Q: The target is a DUF4258 domain-containing protein from a Campylobacterota bacterium.

Target sequence: MIKFTRHSLERMNNRGISKEMIMLTIQYGENIKDKIILNCKIIKNILTKVNVEMKSKLLKLLDKGGITVVMADDASIITVYNCNR

Starting nanobody, numbered sequentially: QVQLQESGGGLVQPGGSLRLSCAASGSIDIFNVMGWYRQDPGKGRELVALIRSNNNTHYAGSVKGRFTISRDNAKNTVYLEMSSLKPEDTAVYYCNAQRFTDDGTQYNFWGQGTQVTVSS

The predicted pose of the binder on its target:
Amino acid sequence: MIKFTRHSLERMNNRGISKEMIMLTIQYGENIKDKIILNCKIIKNILTKVNVEMKSKLLKLLDKGGITVVMADDASIITVYNCNR
Amino acid sequence: QVQLQESGGGLVQPGGSLRLSCAASGSIDIFNVMGWYRQDPGKGRELVALIRSNNNTHYAGSVKGRFTISRDNAKNTVYLEMSSLKPEDTAVYYCNAQRFTDDGTQYNFWGQGTQVTVSS
């Protein structure tokens, strides 16, 4: 089961990153080392492959520039940040 | 309701191989994440491997290079190919399936566990 560390919860609060955004990133993101990345390029590639409700959520995330999640070996979420930049 | 059924556990010699399977049944057709956890006597459950619906994987460091997780979304089934097994891999292996709701709530479902014993 995926867990949030205290550090990751603080980053979510400080960055305005919701659990919904994190779960979308986990579901659709791409692995690069210890990161799961759902950046604007990846979001655009999957928009034609999802239903209308999910497309709306992904477009909202696209407006925020995407999300990166850093995951520890035990699958806990260590930190989160926006990909935009 | 969701039920998870593990199979493939057993007794194996060090260096051996096993293939675990876990089939999900019930009202949920697609899980966002499926995976395997294990529990040593006297310890809590620890992650072994996870696989997402897009087939991206995550492994615990202790099993990288020896274990391979895969899934068949059409059958709602997750597999764990275990090779180069060591005595420290002895544990009860639990299947895990996760469903995320639109508001980010995480639901976790667990199997009953299957014993893997690695011993001479």
């Amino acid at each position: 089961m995926i867990k949030f560390t205290r550090h990751s919860l603080e980053r979510m609060n400080n960055r305005g990153i919701s659990k919904e955004m994190i779960m979308l990133t986990i579901q659709y993101g791409e692995n690069i080392k210890d990161k799961i990345i759902l950046n604007c390029k990846i979001i655009k590639n999957i928009l034609t492959k999802v239903n209308v409700e999910m497309k709306s959520k992904l477009l909202k995330l696209l407006d925020k520039g995407g999300i990166t999640v850093v995951m520890a070996d035990d699958a806990s979420i260590i930190t989160v940040y926006n990909c935009n930049r | 309701q969701v039920q998870l059924q593990e199979s493939g556990g057993g007794l194996v010699q060090p260096g051996g191989s096993l293939r675990l399977s876990c089939a999900a049944s019930g009202s949920i057709d697609i899980f966002n994440v499926m995976g395997w956890y294990r529990q040593d006597p006297g310890k809590g459950r620890e992650l072994v491997a996870l696989i997402r619906s897009n087939n991206n994987t995550h492994y615990a460091g202790s099993v990288k290079g020896r274990f391979t997780i895969s899934r068949d979304n059409a059958k709602n089934t997750v597999y764990l190919e275990m090779s180069s097994l060591k005595p420290e891999d002895t544990a009860v292996y639990y299947c895990n399936a996760q469903r995320f709701t639109d508001d980010g709530t995480q639901y976790n479902f667990w199997g009953q566990g299957t014993q893997v014993t690695v011993s001479s």

Every structure and binding outcome here is a computed prediction, not a measurement.

The first trial is N56L. The binder's N56, in CDR2, hydrogen-bonds to the backbone of target G29 and rests against target N31. Say whether the edit raises binding.

A: It doesn't; predicted binding falls, with no reliable pose. Leucine's side chain cannot hydrogen-bond, which probably matters beside exposed target backbone. The starting design remains the current lead.

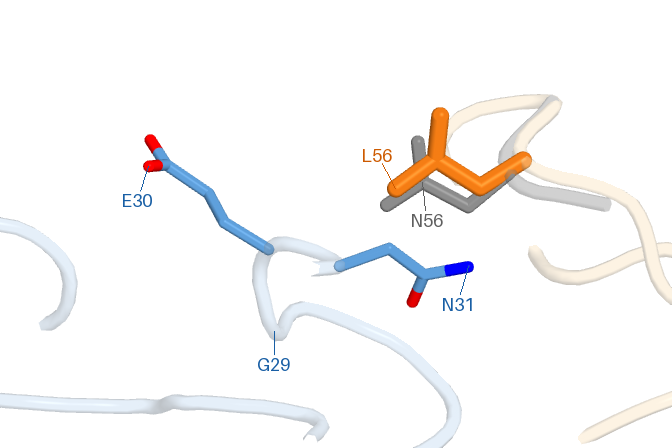
N56L beside target G29, E30 and N31, with the old side chain gray, the new one orange and target residues blue. The close-ups each come from a single predicted structure, whose polar contacts are dashed; a bond that most other predictions lack is treated as absent in the text.

Q: CDR2's Y59 grazes target D73, and CDR3's Q106 hydrogen-bonds to the backbone of target I2. Is Y59H/Q106R harmful or helpful?

A: Harmful, the prediction suggests. The binder's placement becomes uncertain, and neither edit can be blamed alone.

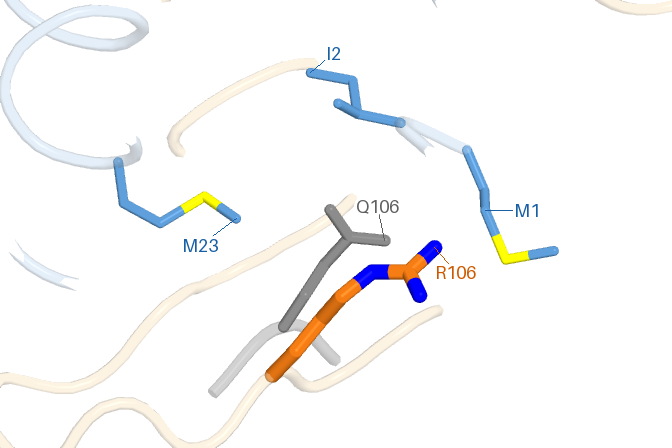
Q106R, overlaid on the earlier design's pose, near target M1, I2 and M23.

Q: Can I order L50F/S53G/D102S/Q106R without losing binding? In CDR2, L50 brushes target A75 and S53 brushes target Q27. In CDR3, D102 forms a salt bridge with target K57, and Q106 bonds to target I2.

A: No, binding is expected to drop. No dependable pose emerges. Serine cannot keep the salt bridge, though any of these edits could contribute.

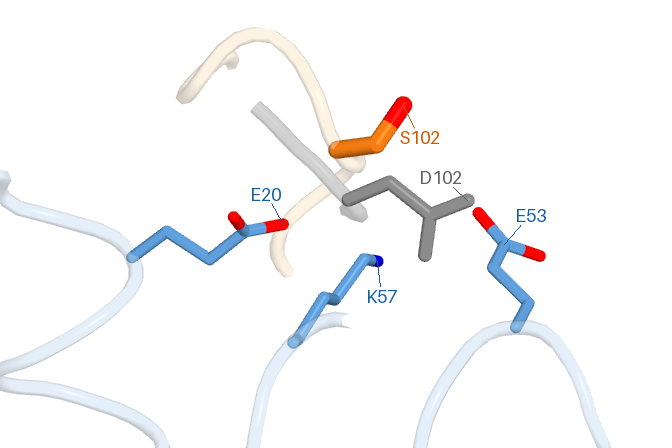
D102S near target E20, E53 and K57.

Q: I'm considering N56H/T57S/G104W/Q106R. Binder N56 and Q106 make the bonds already described, CDR2's T57 bonds through its backbone to target N31, and CDR3's G104 skims target K19, E20 and M23. Does it bind better or worse than the current lead?

A: Worse; predicted binding drops. Without a trustworthy pose, the contacts cannot explain it, although N56 is replaced again.

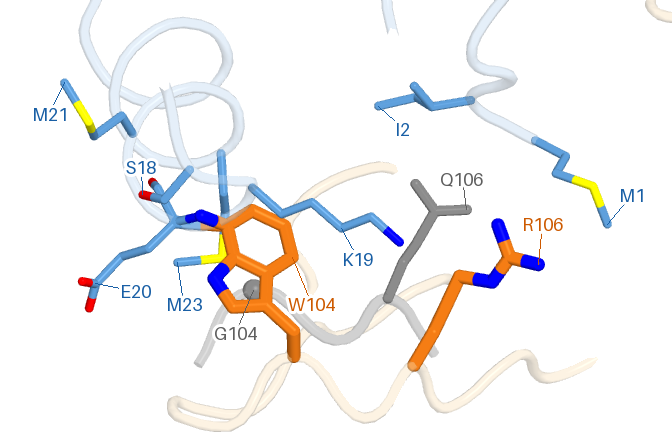
G104W and Q106R near target M1, I2, K19, E20 and M23.

Q: Next is S53Y/N56S/N96Y/N108G. Binder S53 grazes target Q27, and N56 meets target G29 and N31. In CDR3, N96 brushes target M1 while N108 rests against it. Is this variant a stronger binder?

A: No, it is predicted to be weaker, with no settled pose. Shortening binder N56 and N108 may remove useful contacts, but the tyrosines could also interfere.

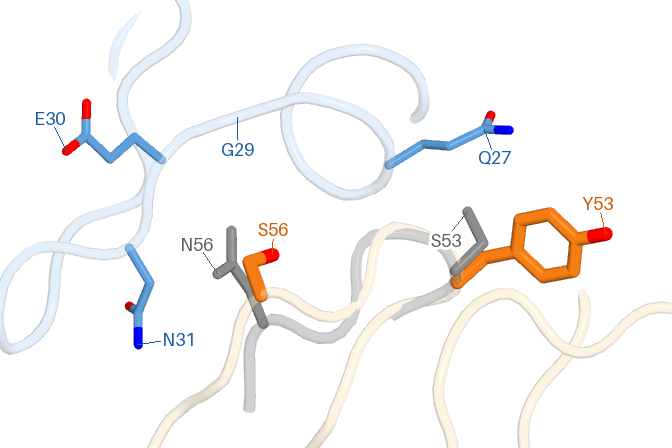
N56S and S53Y beside target Q27, G29, E30 and N31.

Q: Say whether N108Y alone, changing that CDR3 contact with target M1, raises binding.

A: It doesn't; it lowers modelled binding and leaves the pose uncertain. A tyrosine ring may be too bulky beside the target's N-terminus.

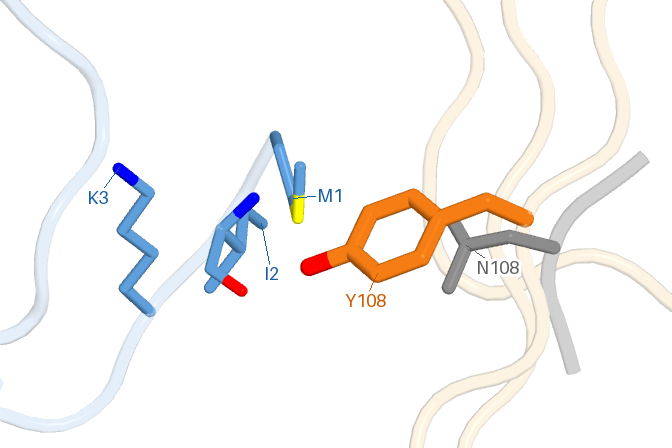
N108Y beside target M1, I2 and K3.

Q: CDR2's H58 touches target M71, D73 and A75 and bonds to the backbone of A72 and D73. CDR3's F100 lies against target M23 and I26. Is H58N/F100W harmful or helpful?

A: Helpful, by prediction, and it becomes the current lead. N58 keeps only target M71, while W100 spreads across target I2, F4, I22 and M23. Binder V33 and L50 now touch target I2, and Q98 bonds to its backbone. Binder N56 and D102 lose their packing against target N31 and K57, respectively. The larger ring plausibly covers the hydrophobic patch better, but the edits' effects are not separated.

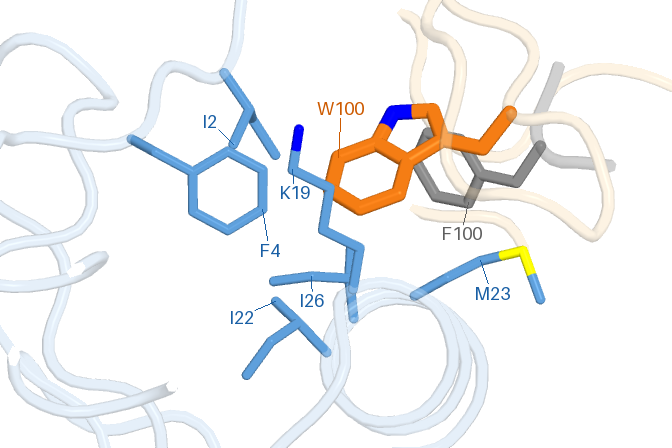
F100W among target I2, F4, K19, I22, M23 and I26.

Q: CDR2's L50 now leans on target I2. Can I order L50I without worrying about losing binding?

A: Yes, binding is expected to hold steady. Isoleucine keeps that contact, probably because it offers similar hydrophobic bulk. The current lead retains leucine.

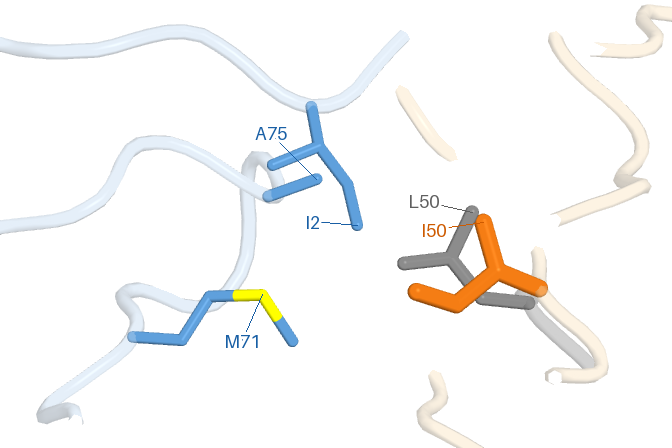
L50I near target I2, M71 and A75.

Q: I'm weighing Y59H/N96R. Binder Y59 skims target D73, and N96 sits against target M1. Is binding better or worse than the current lead's?

A: Far worse; predicted binding drops sharply, with no reliable pose. Arginine may crowd target M1 or be repelled by the positive N-terminus. However, Y59H also appears in an earlier losing variant and may share the blame.

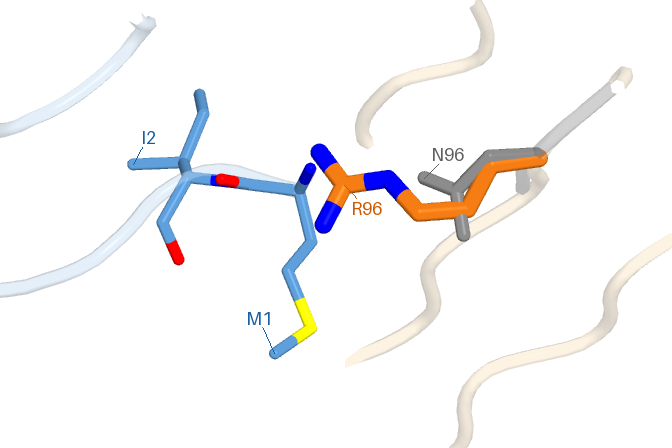
N96R, overlaid on the earlier design's pose, beside target M1 and I2.

Q: Consider V33G/R52W/N56S/D102Y. CDR1's V33 touches target I2. CDR2's R52 lies against target I26 and I36 and hydrogen-bonds to N31 and the backbone of I26 and G29. Binder N56 bonds to target G29, while D102 pairs with target K57 near the acidic E20 and E53. Is this variant stronger?

A: No, it is predicted to be much weaker, and its placement is unresolved. Tryptophan probably cannot reproduce arginine's hydrogen-bond network, though the other edits could also cost contacts.

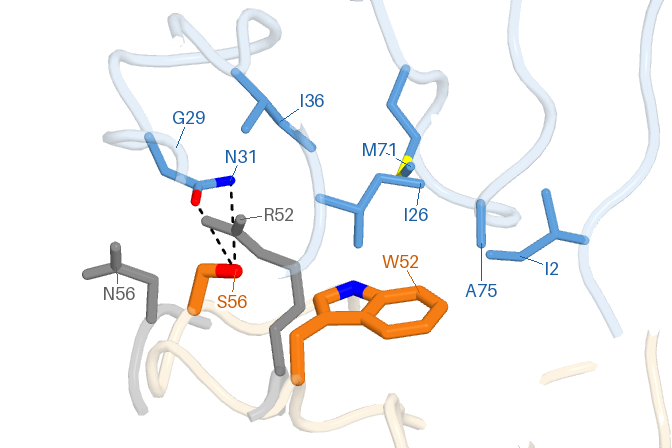
R52W and N56S near target I2, I26, G29, N31 and I36.

Q: Binder N58 contacts target M71, and N108 contacts target M1. Say whether N58Q/N108D raises binding.

A: It doesn't; computed binding falls. One edit adds length and the other negative charge, but with no dependable pose the cause stays open.

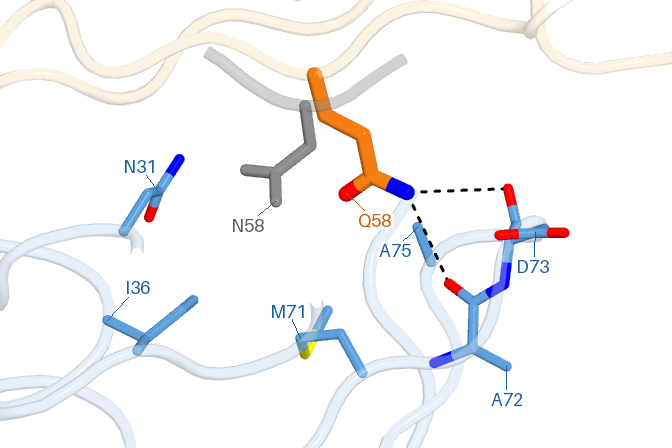
N58Q near target N31, I36, M71, A72, D73 and A75.

Q: R52Y/S53L/T57I/N58G lies entirely in CDR2. R52 has its network around target I26, S53 grazes target Q27, T57 bonds to target N31, and N58 touches target M71. Is it harmful or helpful?

A: Harmful, according to the prediction. Y52 still touches target I26 but loses the hydrogen bonds, and G58 only brushes target N31. L53 rests on target Q27, and I57 keeps its backbone bond. Binder N54's bond to target G29 and D102's salt bridge also disappear. The thinner polar network is a likely cause.

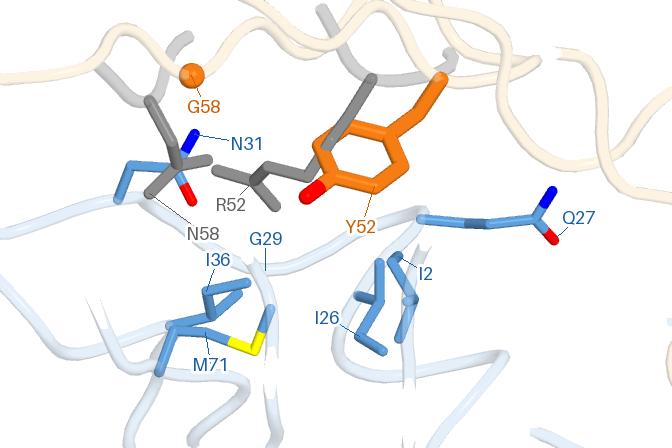
R52Y and N58G near target I26, Q27, G29, N31, I36 and M71.

Q: CDR2's Y59 makes only glancing contact with target D73. Can I order Y59W without losing binding?

A: Yes, predicted binding stays about level. Tryptophan also just skims that aspartate, so its extra surface seems unused. The edit is not carried forward.

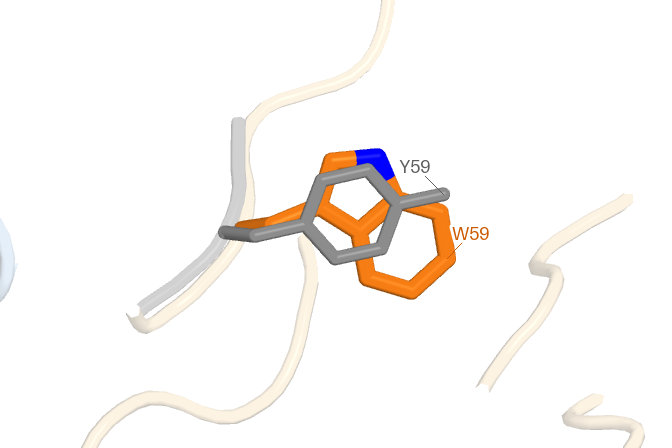
Y59W, with no target residue close enough to draw.

Q: I'm deciding on N58H/T101V. Binder N58 touches target M71, and CDR3's T101 grazes target M23. Does it bind better or worse than the current lead?

A: Worse; modelled binding drops. H58 regains its bonds to the backbone of target A72 and D73, and V101 still grazes target M23. Binder N56 and W100 gain contact with target N31 and I26, respectively, while L50 loses target I2. These contacts don't clearly explain the drop.

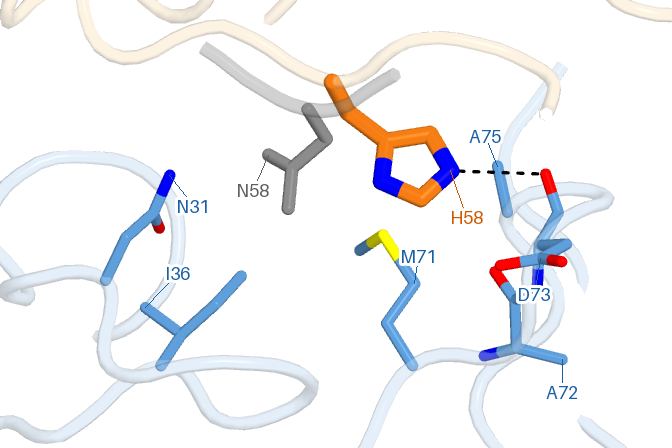
N58H near target N31, I36, M71, A72, D73 and A75.

Q: CDR3's Q98 lies against target M1 and I2 and bonds to the latter's backbone. Is the Q98E variant a stronger binder?

A: Yes, it is predicted to be stronger and becomes the current lead. E98 keeps the same contacts. Binder N96 gains a bond to target M1's backbone, framework K64 forms a salt bridge with target D73, and L50 loses target I2. Glutamate is shaped much like glutamine, so its charge may be what helps near the positive N-terminus, provided the full target really begins there.

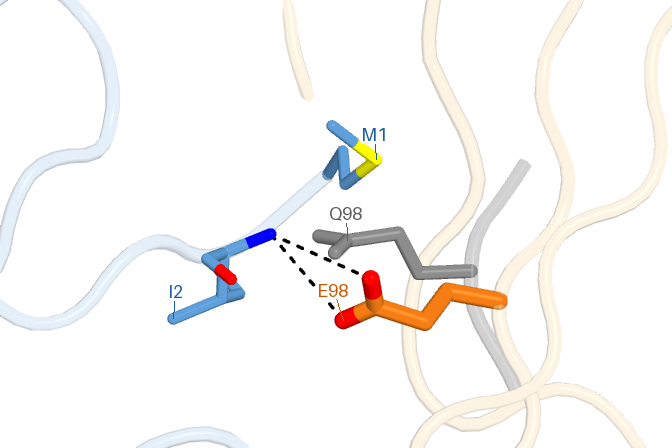
Q98E beside target M1 and I2.

Q: CDR1's I30 and CDR3's T101 have no steady target contact. Binder S53 now bonds to target Q27's backbone, and G104 brushes target K19. Say whether I30D/S53W/T101D/G104W raises binding.

A: It does, by a large predicted margin, making this the current lead. W104 lies across target E20, M23, L24 and K57, hydrogen-bonding to E20 and, through its own backbone, to K19. W53 covers target Q27 and Y28, while neither new aspartate makes steady contact. Binder W100 trades target I2 and F4 for I26, L50 gains target M71, and N56 moves its bond from target G29 to N31. The new tryptophans probably help by burying helical surface. G104W also appears in an earlier losing variant, so any benefit may depend on the residues accompanying it.

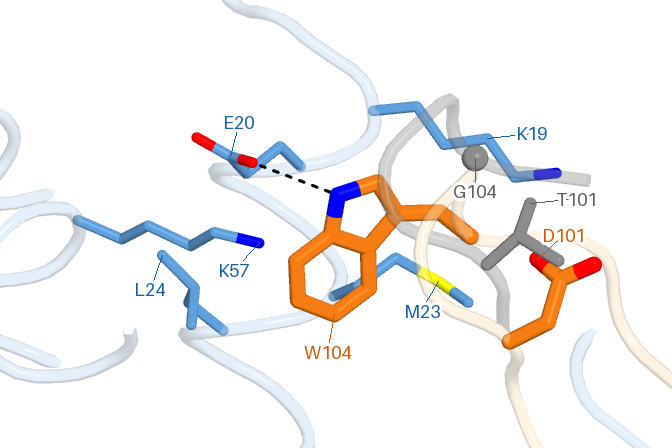
G104W and T101D near target K19, E20, M23, L24 and K57.

Q: Binder N58 touches target M71, and W104 covers that helical surface. Is N58H/W104G harmful or helpful?

A: Very harmful, the prediction suggests, so the current lead stays. G104 keeps only the backbone bond to target K19, while H58 bonds to target N31 and touches it and M71. Binder R52 loses target I36 and N54 loses target Y28, though some contacts form elsewhere. Losing the tryptophan probably matters greatly, but N58H also features in an earlier decline.

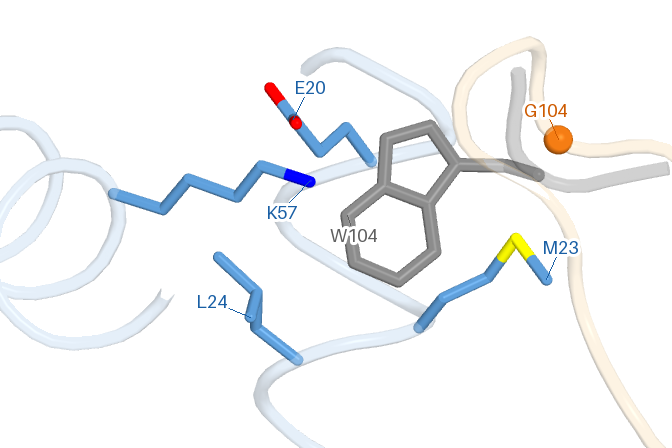
W104G near target E20, M23, L24 and K57.

Q: Which design is best overall?

A: The one carrying I30D/S53W/H58N/Q98E/F100W/T101D/G104W. It is predicted to bind far better than the start, with a confidently modelled interface.

Its sequence is: QVQLQESGGGLVQPGGSLRLSCAASGSIDDFNVMGWYRQDPGKGRELVALIRWNNNTNYAGSVKGRFTISRDNAKNTVYLEMSSLKPEDTAVYYCNAERWDDDWTQYNFWGQGTQVTVSS

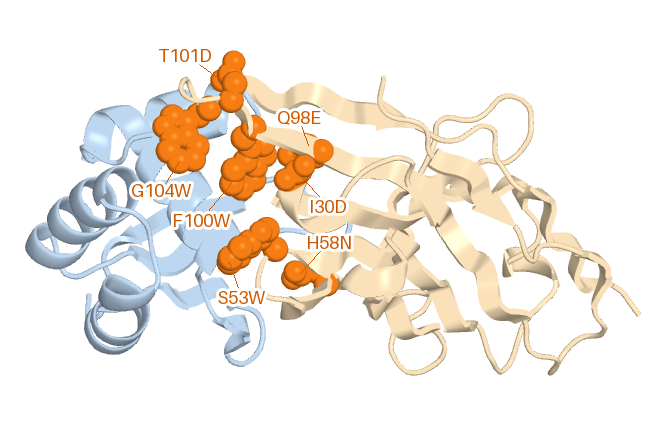
The whole final complex, with the target pale blue, the binder pale orange and side chains that differ from the start as orange spheres.

Q: What does this target want from a binder?

A: The predictions favor large aromatic side chains against its helical face: binder W100 by target M23 and I26, W104 across target E20, M23, L24 and K57, and W53 over target Q27 and Y28. Each arrives with other edits, so their individual contributions are inferred.

Along target I26 to N31, they favor hydrogen-bonding side chains at binder R52, N54 and N56, with a compact N58 beside target M71. Around target M1 and I2, they favor an acidic E98, the one improvement traced to a single edit, supported by binder Y37, N96, Q106 and N108. Binder V33, L47 and L50 add nonpolar contact, and K64 pairs with target D73. Isoleucine at binder position 50 and tryptophan at 59 appear tolerated, without gain.

The predictions argue directly against leucine at binder position 56 and tyrosine at 108. Less certainly, because these come in combinations, they argue against replacing R52, putting arginine at 96 or 106, or reverting to H58 or G104.